The binder covers a surface of the target, a DUF1850 domain-containing protein, that is built from strands and the loops around them. The strands present tryptophans and other nonpolar side chains, while the loops offer prolines, methionines, acidic groups and backbone atoms available for hydrogen bonding.

Target sequence: MALCVLAGGKLAMLAASAFTLAWTHSIEKTAWEEDWQVIPAGLQLVEARVKGSGAGMEPPPDARLEDGWFVWKPDMPAQDRLTLAASGATGAGWTLCAAGECLSLGEDASAPVTVQLCGG

The starting design is a minibinder of 86 residues: MSEIEKVMKELSPSQREALLEVLEILKKYNMPIAFNLFRKDKKGKLYLLVPPYQADRLIKDGKIKNGKPKYVVEPDGDGMYRVYFR

The predicted pose of the binder on its target:
């Protein structure tokens, strides 16, 4: 399986079956992370987490606090691609890590970032 | 829950219907309801901040009533989206 990341008109191809997506909202100061799998049906979100205790949130039934992160498992179908809005604001953006390599994405405010299977 | 009741009091009847649809979709997909991410914009309009995967699902599952969606999803910046209730 290969992952194709299109950002700012440049294509990156990663030989990976899984990736982690991370970002921090600069105003809210909340760190978010997601674990995704790359499968024949597309991209499958398998775990989501936010830094902190989950205070102010109504948790899903499986939510738990793990090592300072509030963690849960979304239950949604695989999707054919992930589109990330590129804001360009204040150096904020997305970090995508796969197969031991990390990409910094979304610093170009003119175009969204697209993540999908290469070729299908 | 008293947190949702506080938010509901700031909304019109149509906005309350829209919020309930959003909450129903979030629960359907085992997603948290982040009451600490309700915010007001510069004009005082209430919105909910959501991460990209929630925004994508809300757009796809959103129902149309009388030719228009009950809520609107817009980019906020820095990886989050705003959900405004109509």
């Amino acid at each position: 399986m290969a992952l194709c990341v299109l950002a700012g008109g440049k294509l990156a191809m990663l030989a990976a079956s899984a990736f982690t997506l991370a970002w921090t909202h600069s105003i809210e100061k909340t760190a978010w992370e997601e674990d995704w799998q790359v499968i024949p049906a597309g991209l499958q979100l398998v775990e989501a987490r936010v830094k902190g205790s989950g205070a102010g949130m109504e948790p899903p039934p499986d939510a738990r606090l793990e090592d300072g992160w509030f963690v849960w498992k979304p239950d949604m179908p695989a999707q054919d691609r992930l589109t990330l809005a590129a804001s360009g604001a204040t150096g904020a953006g997305w970090t995508l890590c796969a197969a031991g390599e990390c990409l910094s994405l979304g610093e170009d405010a003119s175009a969204p970032v697209t993540v999908q299977l290469c070729g299908g | 829950m008293s947190e949702i009741e506080k938010v509901m009091k700031e909304l019109s009847p149509s906005q309350r219907e829209a919020l309930l649809e959003v909450l129903e979709i979030l629960k359907k997909y085992n997603m948290p309801i982040a009451f600490n991410l309700f915010r007001k914009d510069k004009k005082g309009k209430l919105y909910l901040l959501v991460p990209p995967y929630q925004a994508d699902r809300l757009i796809k599952d959103g129902k149309i009533k009388n030719g228009k969606p009950k809520y609107v999803v817009e980019p906020d910046g820095d990886g989050m989206y705003r959900v405004y209730f109509r």

All structures and effects on binding are predictions, and they may be mistaken. Each variant makes two substitutions in the binder and is compared with the running best, which at first is the starting design.

## Variant 1: I33K and P75A

With I33K and P75A, predicted affinity decreases. In the running best, the binder's loop residue I33 lies against target E58 and shares a backbone hydrogen bond with it, while P75, in the binder's third strand, touches target A85. Lysine might seem a natural partner for glutamate, but an exposed charge pair often gains little in water. The variant cannot be placed reliably on the target, so whether such a pair forms is unknown. Neither substitution is kept.

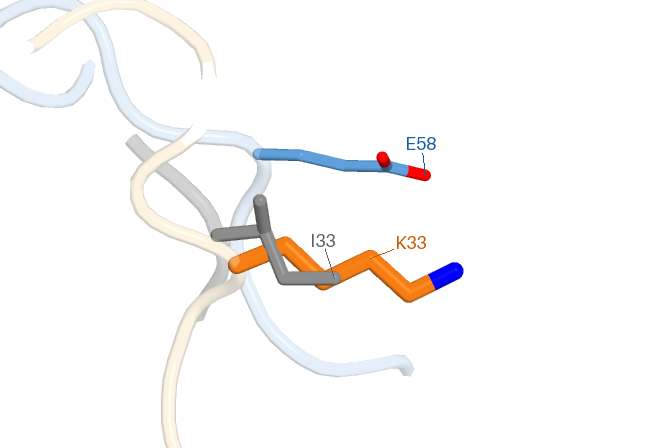
I33K is shown beside target E58, with the old side chain in gray, the new one in orange and the target in blue. Throughout, dashed lines are the polar contacts of just the one model drawn; only those that persist from model to model count as bonds in the text.

## Variant 2: N36A and M80I

Combining N36A with M80I gives a far poorer predicted binder. The binder's loop residue N36 hydrogen bonds to the backbone of target A55 and G56, and M80, in its fourth strand, rests against target W23, H25 and W32. Flexible methionine can adapt to such rings in ways that branched isoleucine may not. This is only an inference, since the variant's position is uncertain and both sites change together. The starting design stays.

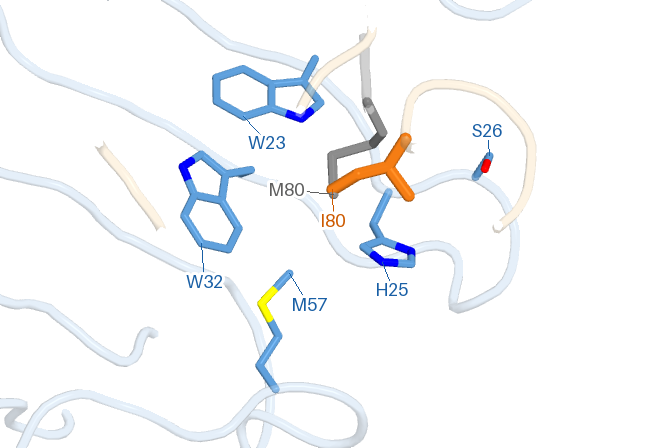
M80I is shown with target W23, H25, S26, W32 and M57.

## Variant 3: P32V and A34I

The variant carrying P32V and A34I scores below the running best and is dropped. Both original residues sit in a binder loop and touch target M57, and P32 also meets target P60 and W72. The replacements remain nonpolar, but valine lifts proline's restraint on the backbone and isoleucine adds bulk. Either could disturb the loop's fit, although there is no dependable model of the complex to show it.

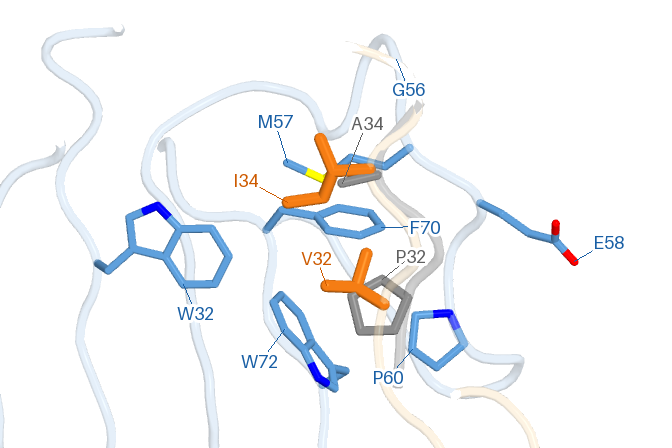
P32V and A34I are shown among target residues including M57, P60 and W72.

## Variant 4: Y29V and P52S

Predicted affinity decreases sharply with Y29V and P52S. Y29, in the binder's second helix, lies along target D75, M76 and P77 and makes a backbone hydrogen bond with D75. P52, in its third helix, nestles against target W23, L84 and W94. The new contacts are uncertain, but polar serine seems a poor match for that hydrophobic patch, and valine offers less surface than tyrosine. Both are discarded.

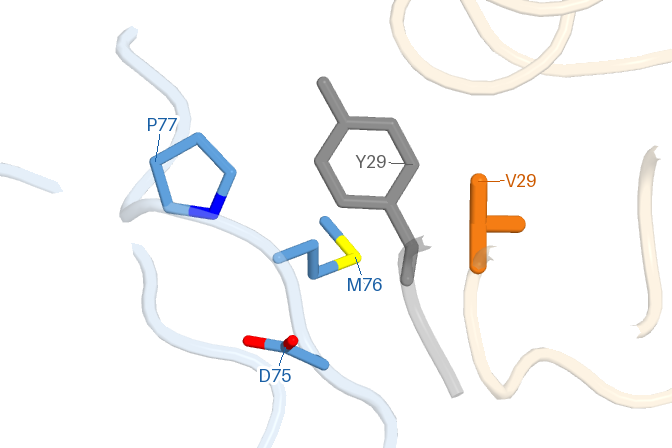
Y29V is shown with target D75, M76 and P77.

## Variant 5: N36V and D56E

N36V together with D56E makes a poorer predicted binder. Valine cannot reproduce the side-chain hydrogen bond from binder N36 to target A55, though its backbone could still pair with target G56. D56, in the binder's third helix, only grazes target Q79, and glutamate keeps its charge. With no trustworthy placement for the variant, the cause remains open, and the running best is unchanged.

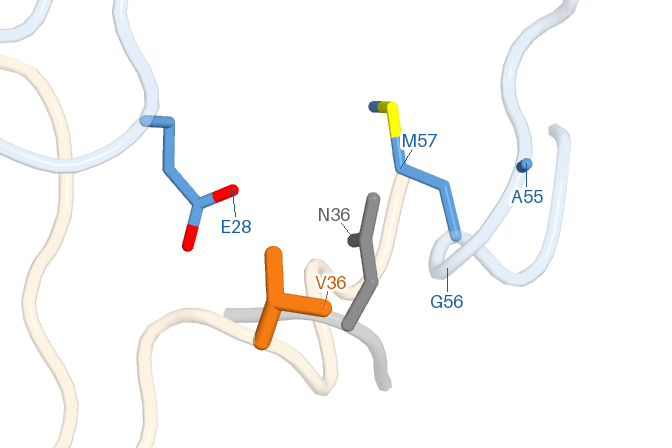
N36V is shown with target E28, A55, G56 and M57.

## Variant 6: N30H and Y53F

With N30H and Y53F, the design scores far below the running best. The binder's loop residue N30 hydrogen bonds to target D62 and the backbone of target K73. Y53, in the binder's third helix, is surrounded by target E34, W36, L45, A48, P74 and M76 and hydrogen bonds to target W72. Phenylalanine keeps the ring but lacks the hydroxyl, while histidine changes the hydrogen-bonding geometry at position 30. Either may matter, as the bound arrangement is unresolved, and neither is kept.

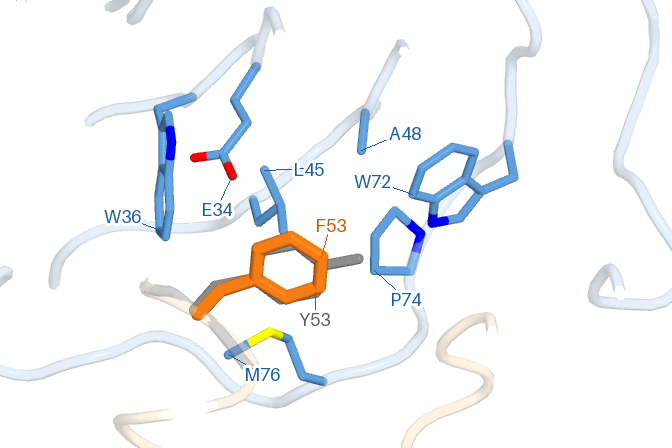
Y53F is shown among target residues including L45, W72, P74 and M76.

## Variant 7: K27F and Y53F

Pairing K27F with Y53F greatly decreases predicted affinity, and the pair is set aside. K27, in the binder's second helix, has no lasting contact with the target, so suspicion falls on the missing hydroxyl of binder Y53 and its bond to target W72. The complex again cannot be modelled with confidence, however, and a new aromatic group at position 27 could carry its own cost.

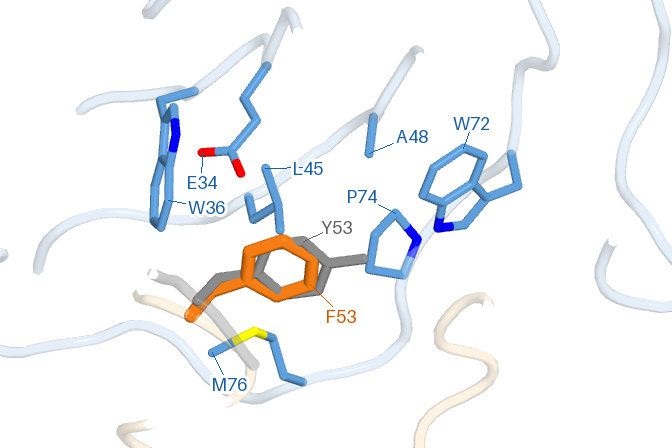
Y53F is shown with target E34, W36, L45, A48, W72, P74 and M76.

## Variant 8: L37Q and Y53R

L37Q and Y53R yield a much poorer predicted binder. L37, in a binder loop, touches target W32, and glutamine makes this position polar. Arginine at binder position 53 brings a flexible, charged chain to a largely nonpolar site that plausibly prefers tyrosine, despite nearby target E34. No reliable structure emerges to test that reading, and the starting design remains.

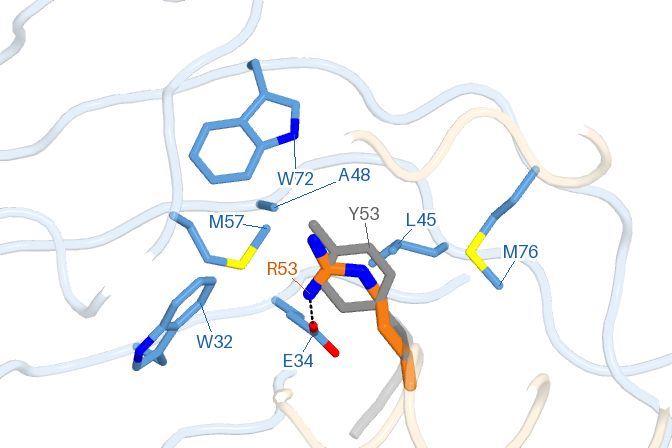
Y53R is shown among target residues including E34, L45, W72 and M76.

## Variant 9: Y29L and Y53H

The combination of Y29L and Y53H scores far below the running best. Leucine removes the binder ring that lies along target M76 and P77. Histidine keeps a ring at position 53, but is smaller and more polar, and may be unable both to fill the site and to reach target W72. The variant's own contacts are undetermined, and neither substitution goes forward.

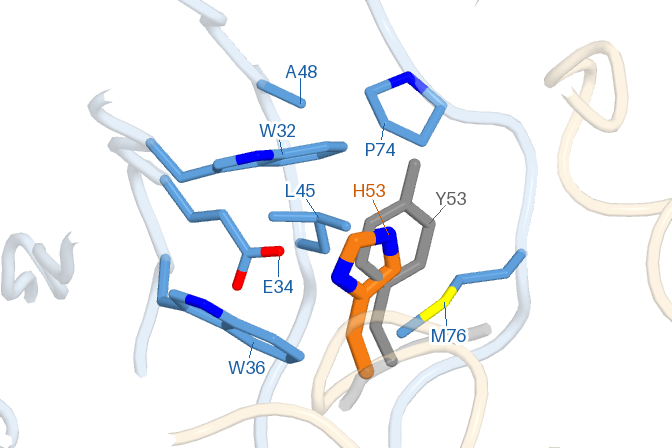
Y53H is shown among target residues including E34, L45, P74 and M76.

## Variant 10: Y29Q and M31I

Introducing Y29Q and M31I causes a large decrease in predicted affinity. The binder's loop residue M31 only brushes target P60, W72 and M76, whereas its Y29 has steady contact with target D75 through P77. Losing tyrosine again may be the problem, but branching at position 31 could also reshape the loop. The model is too uncertain to decide, and the pair is dropped.

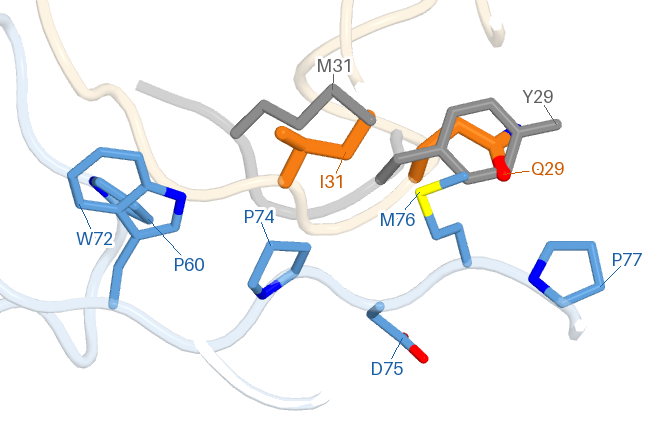
Y29Q and M31I are laid onto the earlier design's pose, near target residues including P60, W72, D75 and M76.

## Variant 11: M31W and D78T

The design with M31W and D78T is a far poorer predicted binder and is not retained. D78, in a binder loop, touches target H25 and A92 and hydrogen bonds to the side chain and backbone of target S26. Threonine probably cannot reproduce a carboxylate's bonding pattern, and tryptophan may crowd binder position 31. Without a credible bound structure, both explanations stay tentative.

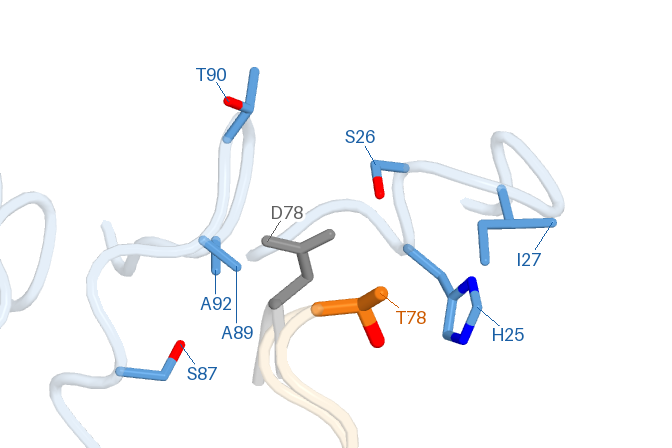
D78T is shown among target residues including H25, S26 and A92.

## Variant 12: E24K and Q54I

With E24K and Q54I, predicted affinity increases greatly. The positions lie in the binder's second and third helices, respectively, and neither steadily touches the target before or after. Elsewhere, binder N30 gains contact with target P60 and P74, and binder M31 with target W32, while binder Y53 loses contact with target E34 and A48. These shifts do not readily explain so large a gain, which may reflect an effect on the binder's own fold. Both substitutions enter the new running best.

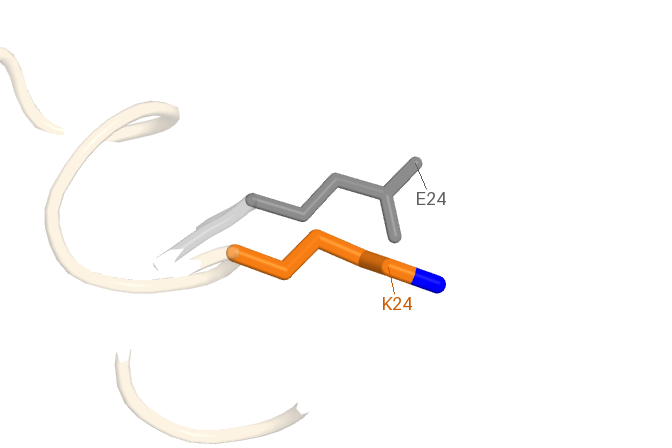
E24K is shown with no target residue near enough to be drawn.

## Variant 13: S14E and L37K

Adding S14E and L37K produces a design that scores far below the new running best. S14, in the binder's second helix, makes no persistent target contact. Lysine replaces the binder leucine beside target W32 with a longer, charged chain. The variant's placement is unreliable, so the loss cannot be assigned to either change, and the pair is rejected.

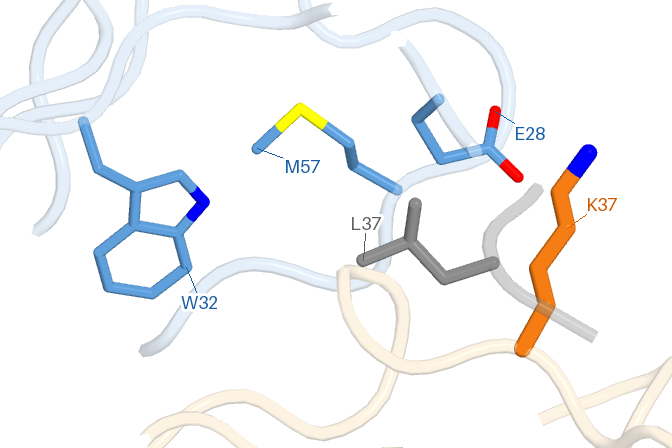
L37K is shown with target E28, W32 and M57.

## Variant 14: Y29F and Y53F

Y29F and Y53F together make a far poorer predicted binder. Binder F29 keeps the backbone bond to target D75 and the contact with M76, and also touches target P77. Binder F53 still meets target L45, P74 and M76 and adds E34, but the hydrogen bond to target W72 disappears. Since both rings retain their neighbours, that bond is a plausible cause, consistent with every substitution at position 53. Other contacts shift too, including the loss of binder I33's backbone bond to target E58, so the hydroxyl's role is not isolated. Variant 12 remains the running best.

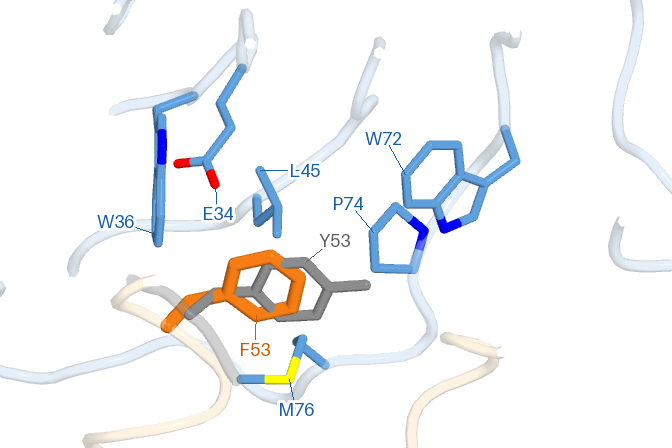
Y53F is shown with target E34, W36, L45, W72, P74 and M76.

## Variant 15: N30T and Y81Q

Predicted affinity decreases steeply with N30T and Y81Q. In the running best, binder N30 touches target P60 and P74 and hydrogen bonds with target D62, W72 and K73. Y81, in the binder's fourth strand, leans on target A85 and bonds to its backbone. Both replacements can form hydrogen bonds, but may lack the necessary reach or shape. Their contacts cannot be established, and neither is kept.

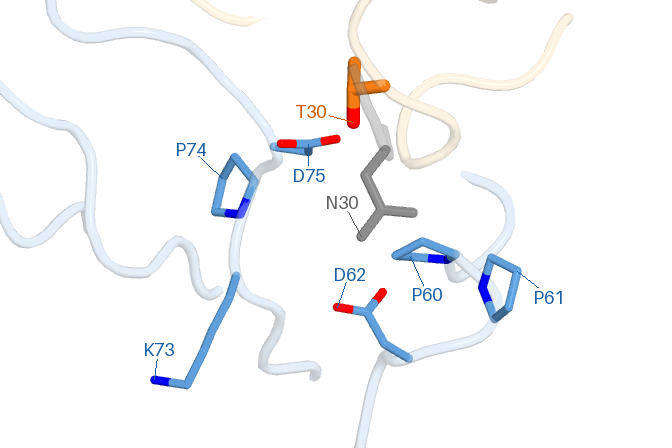
N30T is shown among target residues including P60, D62, K73 and P74.

## Variant 16: N36L and L37K

Combining N36L with L37K gives a better predicted binder. Binder L36 gives up the hydrogen bonds to target A55 and G56 and only skims target W32. Binder K37 lies against target E28 instead of W32, a suitable neighbour for a positive charge. Nearby, binder F35 gains nonpolar contacts with target V50, M57 and P60, although binder N30 loses target P60 and D62, and binder P32 loses target M57.

The loop appears to settle differently, trading hydrogen bonds for hydrophobic contact. L37K also occurs in the much poorer variant 13, which shows why a substitution cannot be judged from one pairing. Both changes join the running best.

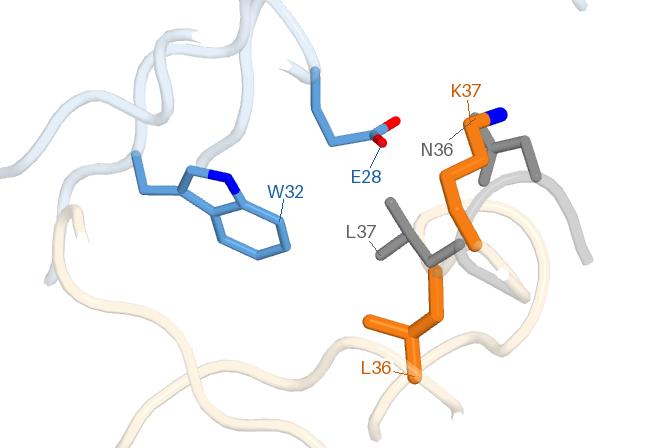
N36L and L37K are shown with target E28 and W32, with the old binder laid onto the new pose.

## Variant 17: L36V and R57Q

The variant with L36V and R57Q scores below the running best. Valine loses binder L36's light touch on target W32. In the binder's third helix, Q57 preserves arginine's contact with target M76 and hydrogen bond to target Q79. The cost may arise elsewhere: binder P32, K37 and P51 lose target P60, E28 and W23, respectively. New contacts, including a hydrogen bond from binder K60 to target Q79, apparently do not compensate, and neither substitution is kept.

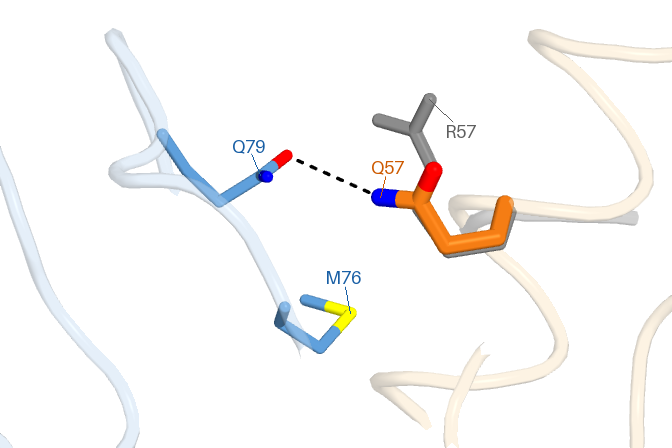
R57Q is shown with target M76 and Q79.

## What the predictions favor

The best design overall is variant 16, which carries E24K, N36L, L37K and Q54I. It is a far better predicted binder than the start, and its interface is modelled with confidence.

Final sequence: MSEIEKVMKELSPSQREALLEVLKILKKYNMPIAFLKFRKDKKGKLYLLVPPYIADRLIKDGKIKNGKPKYVVEPDGDGMYRVYFR

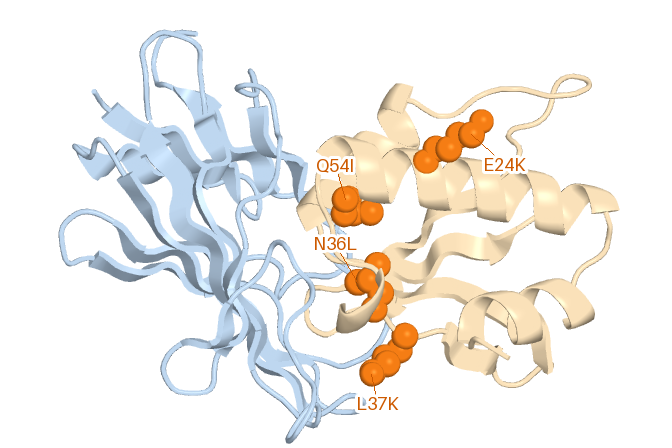
The final complex is shown with the target in pale blue, the binder in pale orange and the side chains that differ from the start as orange spheres.

The predictions favor a binder that covers the target's tryptophan-rich surface with closely fitting nonpolar groups. Binder P51, P52 and M80 together cover target W23, W32, L84 and W94. Binder M31 and P32 meet target W72, and binder F35 sits among target V50, M57, P60, A63, F70 and W72. Tyrosine appears preferred at binder position 53, where it supplies both a ring and a hydrogen bond to target W72, and at position 29, beside target M76.

Around this core, the favored design matches polar groups to specific partners. Binder N30 bonds to the backbone of target K73, binder D78 to target S26 and A92, and binder Y81 to the backbone of target A85. Binder K37 and R39 put positive charge by target E28, with R39 forming a salt bridge. Leucine at binder position 36 is favored in company with K37, as is the pair K24 and I54, which lacks steady target contact.

The predictions argue against replacing the binder's interface tyrosines, making position 52 polar, or putting beta-branched side chains at positions 30, 32, 78 and 80. Each of these preferences is inferred from paired substitutions, and the most consistent evidence is for keeping Y53.